A binder at this site on TsaE, a tRNA threonylcarbamoyladenosine biosynthesis protein from Armatimonadota, faced a mixed chemical problem. Acidic side chains on a helix, the polar backbone of a strand, and loops bearing proline and threonine all had to be accommodated by one small surface.

Target sequence: MSQFLATEADTFELARTYAPLWRAGDLVLLQGPLGVGKTTFVRYVADAMGFEGPVRSPTFTLIQALPTDPPIAHVDLYRLSSAQNIGIEDYRATHLVIVEWPERAPELLEEEGAWLLRFSFVEGGRSVDVSRIGVAE

Starting minibinder, with 80 residues and three helices: MGPAEQEARLEELALRFGAALARVKLAAGDRRSEPELKRQGYNFFLRIYADVVEGYGGDVDPALAYLAPYVERLEAKARQ

Co-folded model of the target and the binder:
């Protein structure tokens, strides 16, 4: 399902729509170019889950836990040159896992049931397409 | 809390977390030994703790307050 995001308020509403559907163990994959709004979306999801503090992409550590309910593991694979996922699996038992740049670990994009949000720049704002991997609409 | 009390509380939560996570993983069919799973869960908890403290601006007390019920929920899951 595709929708237009004219402002950050639309990104906030997107997070409010989807955050209640997500639980520890779920995998949420965020694709899109640099600066398109992926980390802003994570911040709004975290806010919906009880954390209003700063959220920045964990580019050096790759994974950062956020004190939300459910707990979030925020993953940024931008700097990952290898496809090896060293630790995401450990978080799946206890955290909602949200991954930026999942194409750096392509096996994630084949995980049945994962949520896929594809952000893009369009005239006047952004667009997002929301789907589930391996799930027919 | 003072530093000694914070360290004792952290150690308690980390040990409980490691035990609970090990039980969850063993019930799900993990083939690793229980001592290994407990050790891995303990160290994993310390990594989570560091991130949670950072999320609270370095303040240990709210981080421990957040983590205590999280450990309790995992323990409840481990008993199922």
């Amino acid at each position: 399902m595709s929708q237009f995001l004219a402002t950050e308020a639309d990104t906030f509403e997107l997070a409010r729509t989807y955050a209640p559907l997500w639980r520890a163990g779920d995998l949420v994959l965020l694709q899109g170019p640099l600066g398109v709004g992926k980390t802003t979306f994570v911040r709004y999801v975290a806010d919906a889950m009880g954390f209003e503090g700063p959220v920045r992409s964990p580019t050096f550590t790759l994974i950062q836990a956020l004190p939300t309910d459910p707990p979030i593991a925020h993953v940024d694979l931008y700097r990952l040159s290898s496809a090896q996922n060293i630790g995401i699996e450990d978080y799946r038992a206890t955290h909602l896992v949200i991954v930026e740049w999942p194409e750096r670990a392509p096996e994630l994009l084949e995980e049945e049931g994962a949520w896929l949000l594809r952000f893009s720049f369009v005239e006047g704002g952004r667009s997002v397409d929301v789907s589930r991997i391996g799930v027919a609409e | 809390m003072g530093p000694a009390e914070q360290e004792a509380r952290l150690e308690e939560l980390a040990l409980r977390f490691g035990a609970a996570l090990a039980r969850v993983k063993l019930a799900a069919g993990d083939r690793r030994s229980e001592p290994e799973l407990k050790r891995q869960g303990y160290n994993f908890f310390l990594r989570i703790y560091a991130d949670v403290v950072e999320g609270y601006g370095g303040d240990v007390d709210p981080a421990l307050a957040y983590l205590a019920p999280y450990v309790e929920r995992l323990e409840a899951k481990a008993r199922q």

All structures and outcomes here were predicted by a structural model and, however plausible, were not verified by experiment. Each candidate was made from, and compared with, the best design so far, called the template.

The first candidate carried p.Tyr70Ile in helix 3, where tyrosine lay against target Pro71 and Thr94 and hydrogen-bonded to the latter. It was predicted to bind better and became the template. Isoleucine kept both neighbours without the hydrogen bond, suggesting that nonpolar packing sufficed here. Elsewhere, binder Val52 left target Pro67, and binder Arg73 lost its salt bridge to target Asp69.

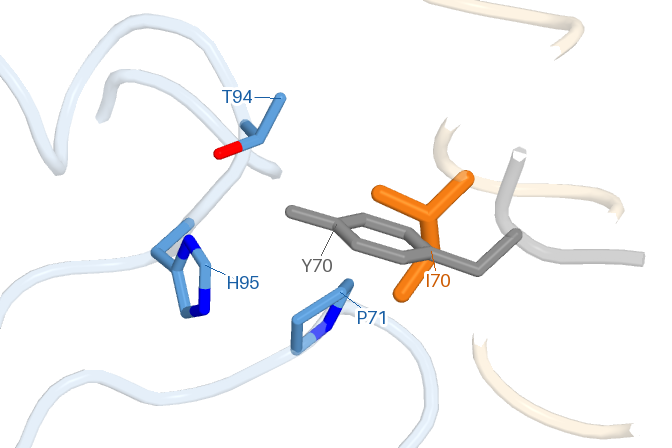
The p.Tyr70Ile swap near target Pro71, Thr94 and His95, with the old side chain gray, the new one orange and target residues blue. Dashes in these pictures mark polar contacts in a single prediction; the text goes by what most predictions agree on, which may be fewer bonds.

Next came p.Ala4Glu + p.Leu74Phe. Ala4 in helix 1 had no stable target contact, while Leu74 in helix 3 rested on target Thr94. The pair was far inferior by the score, and the binder could not be placed reliably. The larger ring may have crowded the loop, but neither swap was tested alone.

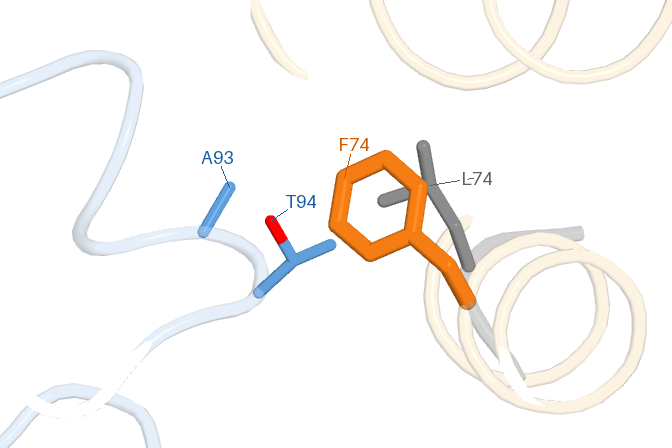
The p.Leu74Phe swap, overlaid on the template pose, beside target Ala93 and Thr94.

With p.Pro62Arg, a helix 3 residue lacking any persistent target partner was replaced. The swap was predicted to be helpful and was kept. Arginine found no steady partner either, although binder Val52 regained target Pro67. Any benefit was presumably indirect.

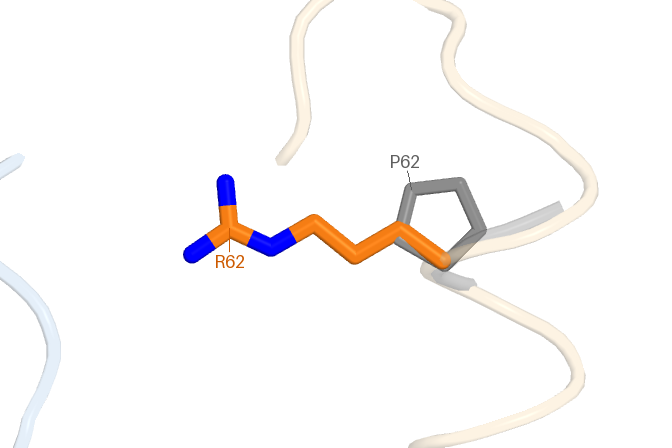
The p.Pro62Arg swap, with no target residue near enough to draw.

The swap p.Tyr66Phe removed a hydroxyl from helix 3, where tyrosine contacted target Pro67 and Thr68 and hydrogen-bonded to the Thr68 backbone. It was expected to reduce affinity sharply. No dependable binding arrangement emerged, and because the ring remained, the missing hydrogen bond was the likely cause.

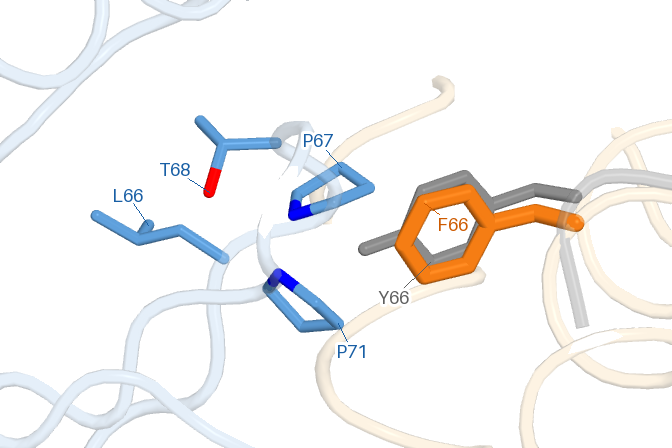
Target Leu66, Pro67, Thr68 and Pro71 around the p.Tyr66Phe swap.

Another candidate combined p.Asp51Met + p.Leu74His. Asp51 in helix 2 met target Gln64 and Ala65, hydrogen-bonding to the Ala65 backbone, and Leu74 touched target Thr94. Predicted binding was much worse, with the binder's position left uncertain. Losing a polar anchor, making a greasy contact polar, or both could have been responsible.

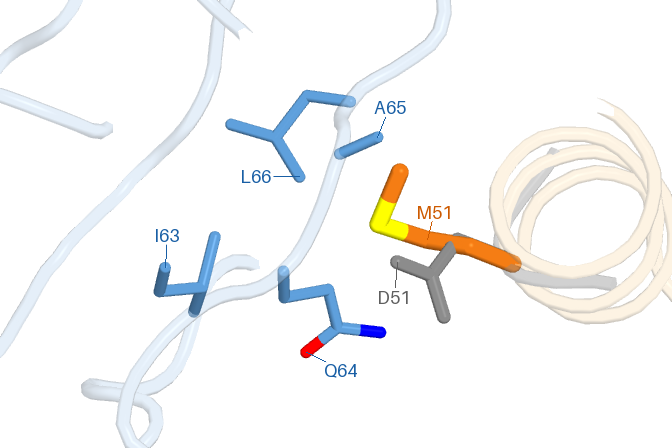
The p.Asp51Met swap on the template pose, with target Ile63, Gln64, Ala65 and Leu66.

In p.Gly55Lys + p.Leu74Pro, the same leucine beside target Thr94 changed along with a helix 2 glycine that grazed target Phe51 and Pro67. The combination was predicted to be very harmful and yielded no convincing complex. Proline could have disrupted helix 3, and lysine may have lacked room, but their effects could not be separated.

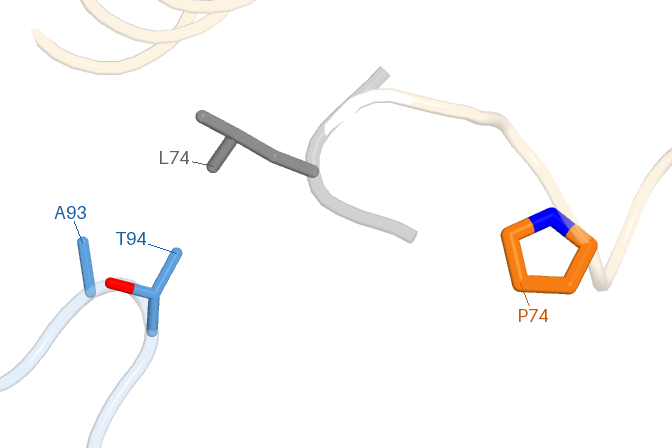
Target Ala93 and Thr94 beside p.Leu74Pro, superimposed on the template pose.

Leu21 in helix 1, which only brushed target Ala93, lost its side chain in p.Leu21Gly. This was predicted to diminish binding greatly. Glycine made no lasting target contact. So faint a lost contact explained little, but glycine may also have loosened the helix and its packing.

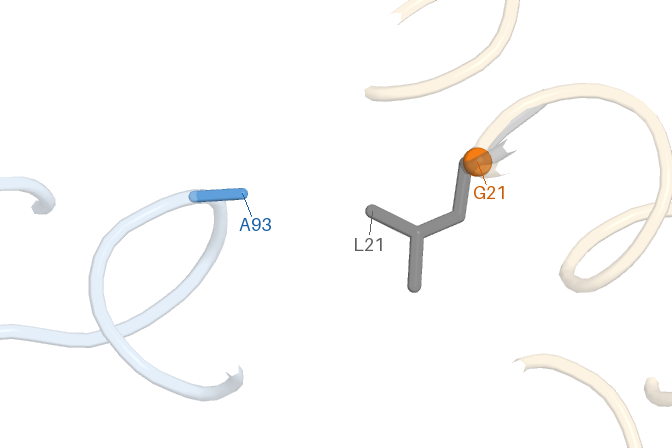
The p.Leu21Gly swap near target Ala93.

The swap p.Phe44Ala removed a helix 2 ring that lay against target Asp90 and Tyr91. Superior by the score, this candidate became the template. Alanine retained only Asp90, but binder Leu21 now reached that residue too, and binder Arg32 formed a salt bridge with target Glu89. The smaller side chain perhaps let the binder settle against the acidic helix, even though binder Asp30 also came near the like charge of Glu89.

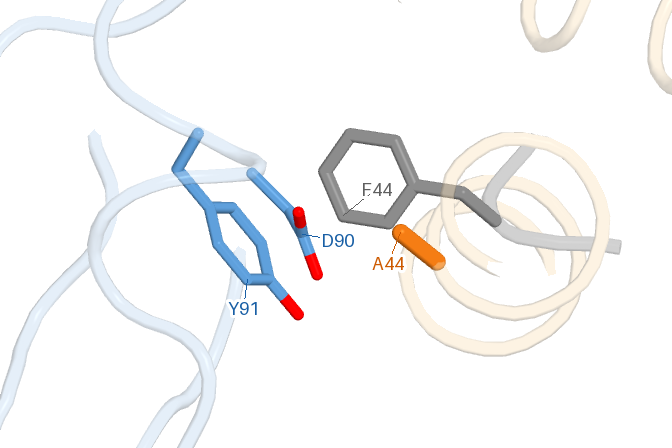
Target Asp90 and Tyr91 next to the p.Phe44Ala swap.

On this template, p.Tyr66Phe was tried again, deleting the hydroxyl that bonded to the backbone of target Thr68. The candidate was predicted to bind far worse and had no trustworthy pose. The new contacts elsewhere apparently could not replace that bond.

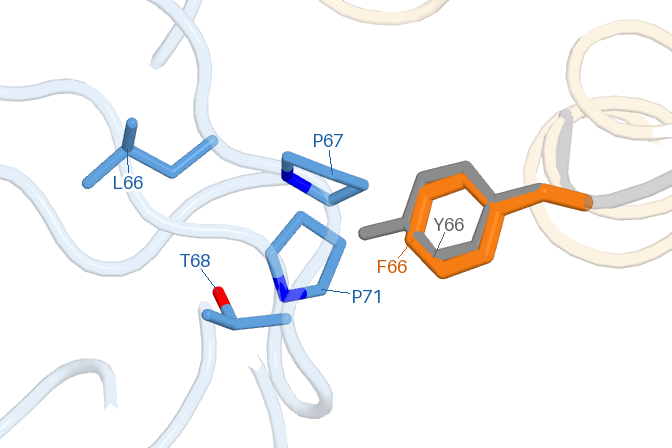
The p.Tyr66Phe swap on the template pose, with target Leu66, Pro67, Thr68 and Pro71.

At the same position, p.Tyr66Val removed both the hydroxyl and the ring that covered target Pro67 and Thr68. A large reduction in affinity was expected, and the model could not settle on a placement. As with phenylalanine, the inability to hydrogen-bond to the loop probably mattered.

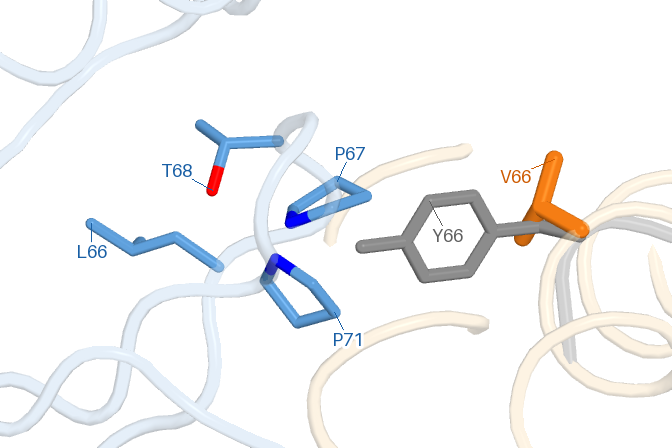
Target Leu66, Pro67, Thr68 and Pro71 around p.Tyr66Val, overlaid on the template pose.

Farther along helix 3, p.Lys77Phe replaced a lysine in glancing contact with target Ala93. It proved far inferior by the score, and no reliable complex was obtained. The old contact did not explain this, though a rigid nonpolar ring may have suited the interface edge poorly.

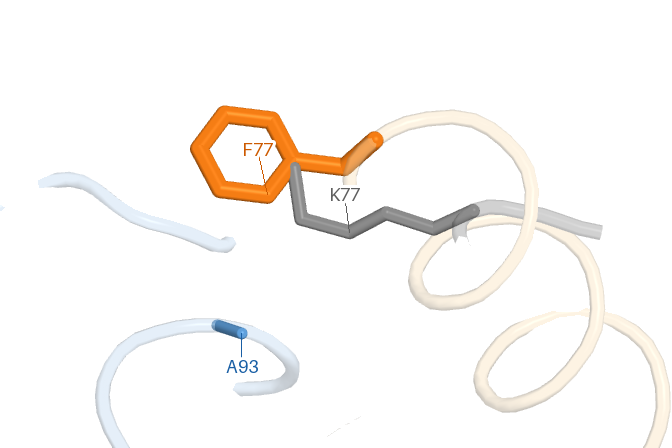
The p.Lys77Phe swap beside target Ala93.

Arg47 in helix 2 hydrogen-bonded to the backbone of target Thr61 before p.Arg47Gly removed its side chain. The swap was predicted to be strongly harmful, leaving the docking uncertain. Both the lost bond and glycine's weak helix propensity were plausible causes.

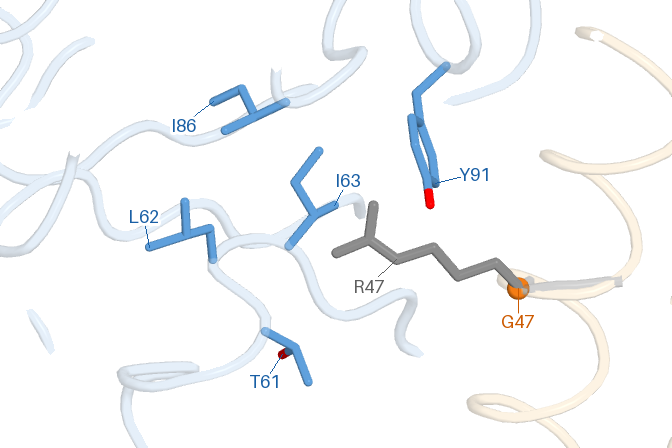
The p.Arg47Gly swap on the template pose, among target Thr61, Leu62, Ile63, Ile86 and Tyr91.

The single swap p.Asp51Val put a branched hydrocarbon where aspartate had met target Gln64 and bonded to the Ala65 backbone. It was predicted to diminish binding severely. The binder shifted, with valine against target Ile63. Target Asp90 exchanged binder Leu21 and Lys25 for Arg47 and Ile48, and binder Tyr66 reached target Ala65. Aspartate's hydrogen bond had probably helped hold the interface in register.

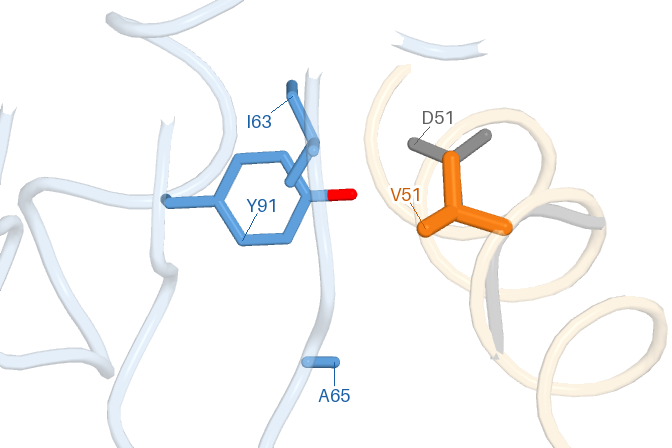
The p.Asp51Val swap with target Ile63, Ala65 and Tyr91, the old binder overlaid on the new pose.

In p.Leu21Arg, a positive charge replaced the helix 1 leucine that now leaned on target Asp90. The candidate was predicted to bind much worse. Arginine kept that contact and formed a salt bridge to Asp90, as did binder Arg47, while binder Lys25 lost its own. Together with the glycine variant, this suggested that leucine's nonpolar bulk mattered more than a rearranged set of ion pairs.

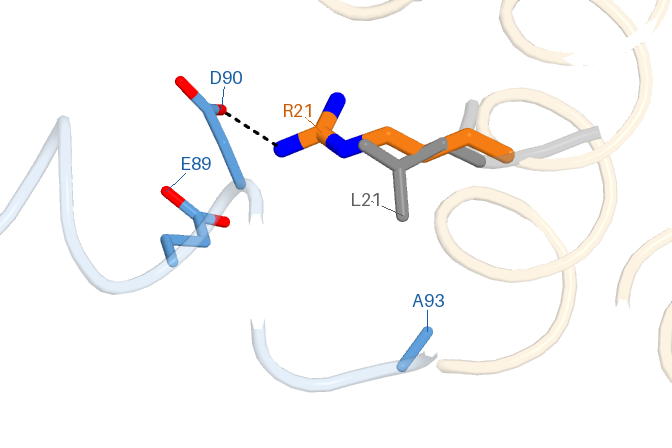
Target Glu89, Asp90 and Ala93 around the p.Leu21Arg swap.

Also in helix 1, p.Phe17Thr replaced a ring that by then only skimmed target Asp90 and Thr94. It was expected to reduce affinity greatly, and no well-defined pose remained. Those light contacts hardly accounted for the loss, so the ring may have supported the binder's own fold.

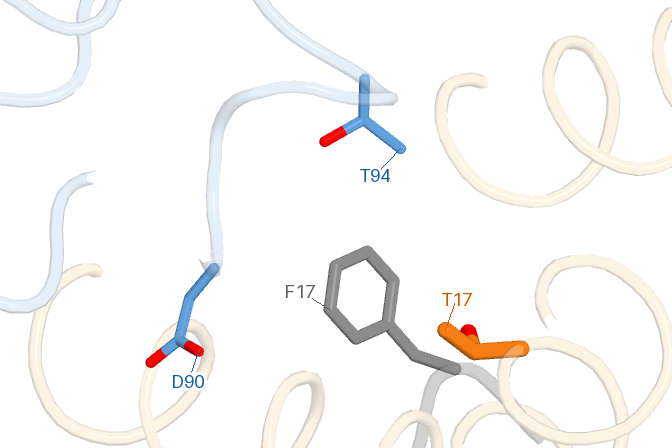
The p.Phe17Thr swap near target Asp90 and Thr94.

The candidate p.Leu10Lys + p.Tyr56Phe changed a helix 1 leucine with no regular target contact and a helix 2 tyrosine resting on target Pro67. The pair was predicted to boost binding and was carried forward. Lys10 did not engage the target, Phe56 stayed on Pro67, and binder Lys77 now sat against target Ala93. The hydroxyl seemed dispensable, but neither swap could be credited alone.

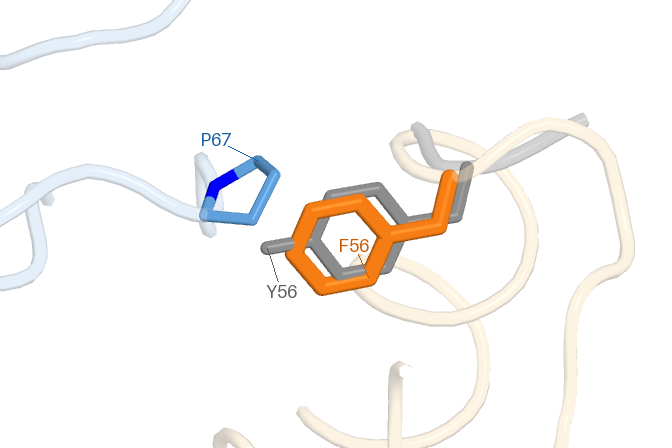
Target Pro67 beside the p.Tyr56Phe swap.

With p.Asp51Glu, the acid that met target Gln64 and the Ala65 backbone grew by one methylene. The result was far inferior by the score and lacked a credible bound arrangement. Since charge was preserved, aspartate's precise reach probably mattered, consistent with the methionine and valine candidates.

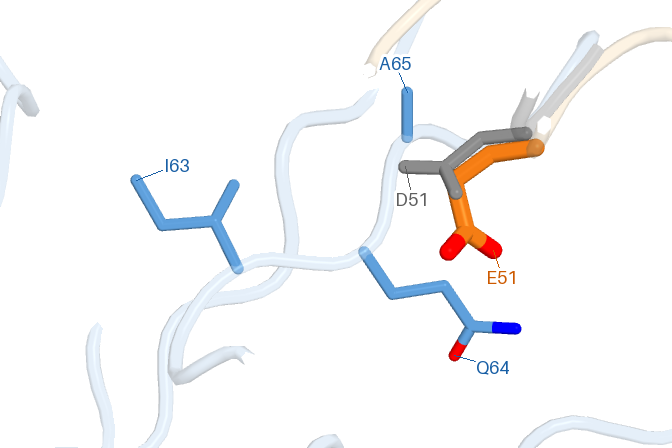
The p.Asp51Glu swap with target Ile63, Gln64 and Ala65.

The swap p.Gly55Leu added bulk to helix 2 where glycine lightly met target Phe51 and Pro67. It was predicted to be highly harmful, and the binder could not be positioned with confidence. There was probably too little room for a large side chain, which also fitted the earlier lysine-containing pair.

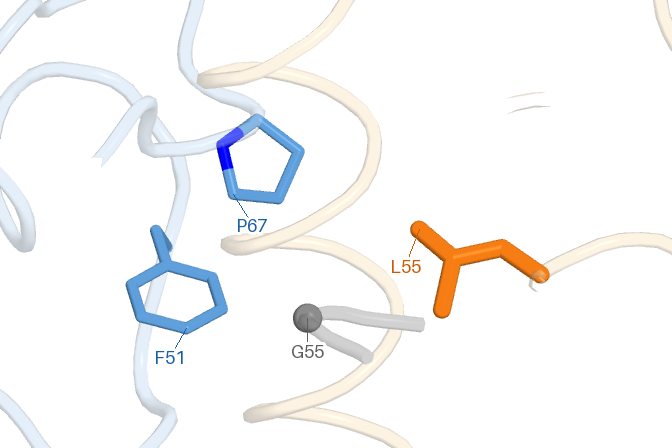
Target Phe51 and Pro67 beside p.Gly55Leu, overlaid on the template pose.

The best design overall carried p.Leu10Lys + p.Phe44Ala + p.Tyr56Phe + p.Pro62Arg + p.Tyr70Ile. It was far superior to the start by the score, with a confidently predicted interface.

Final sequence: MGPAEQEARKEELALRFGAALARVKLAAGDRRSEPELKRQGYNAFLRIYADVVEGFGGDVDRALAYLAPIVERLEAKARQ

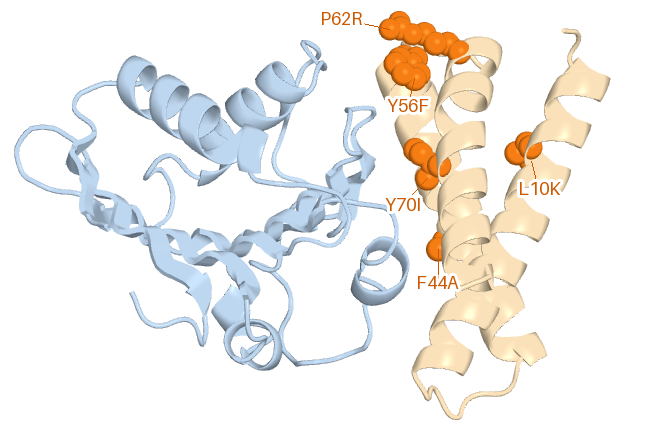
The whole final complex, with the target pale blue, the binder pale orange and side chains that differ from the start as orange spheres.

The predictions favored a binder that hydrogen-bonded to the target's backbone, through Arg47 to target Thr61, Asp51 to target Ala65, and Tyr66 to target Thr68. Around these anchors they favored nonpolar packing: binder Ile48 against target Ala65, Tyr91 and His95, binder Val52 and Phe56 against target Pro67, and binder Ile70 and Leu74 against target Thr94. At the acidic helix, the preferred binder had a small residue at 44 and leucine at 21, with Lys25 and Arg32 supplying positive charge.

The predictions disfavored changing the anchors, even conservatively, placing bulk at binder position 55, or introducing glycine at 21 or 47. They also argued for keeping binder Phe17 and Lys77, despite their modest contacts. Leucine remained the cautious choice at binder position 74, although its replacements were only ever tested alongside other swaps.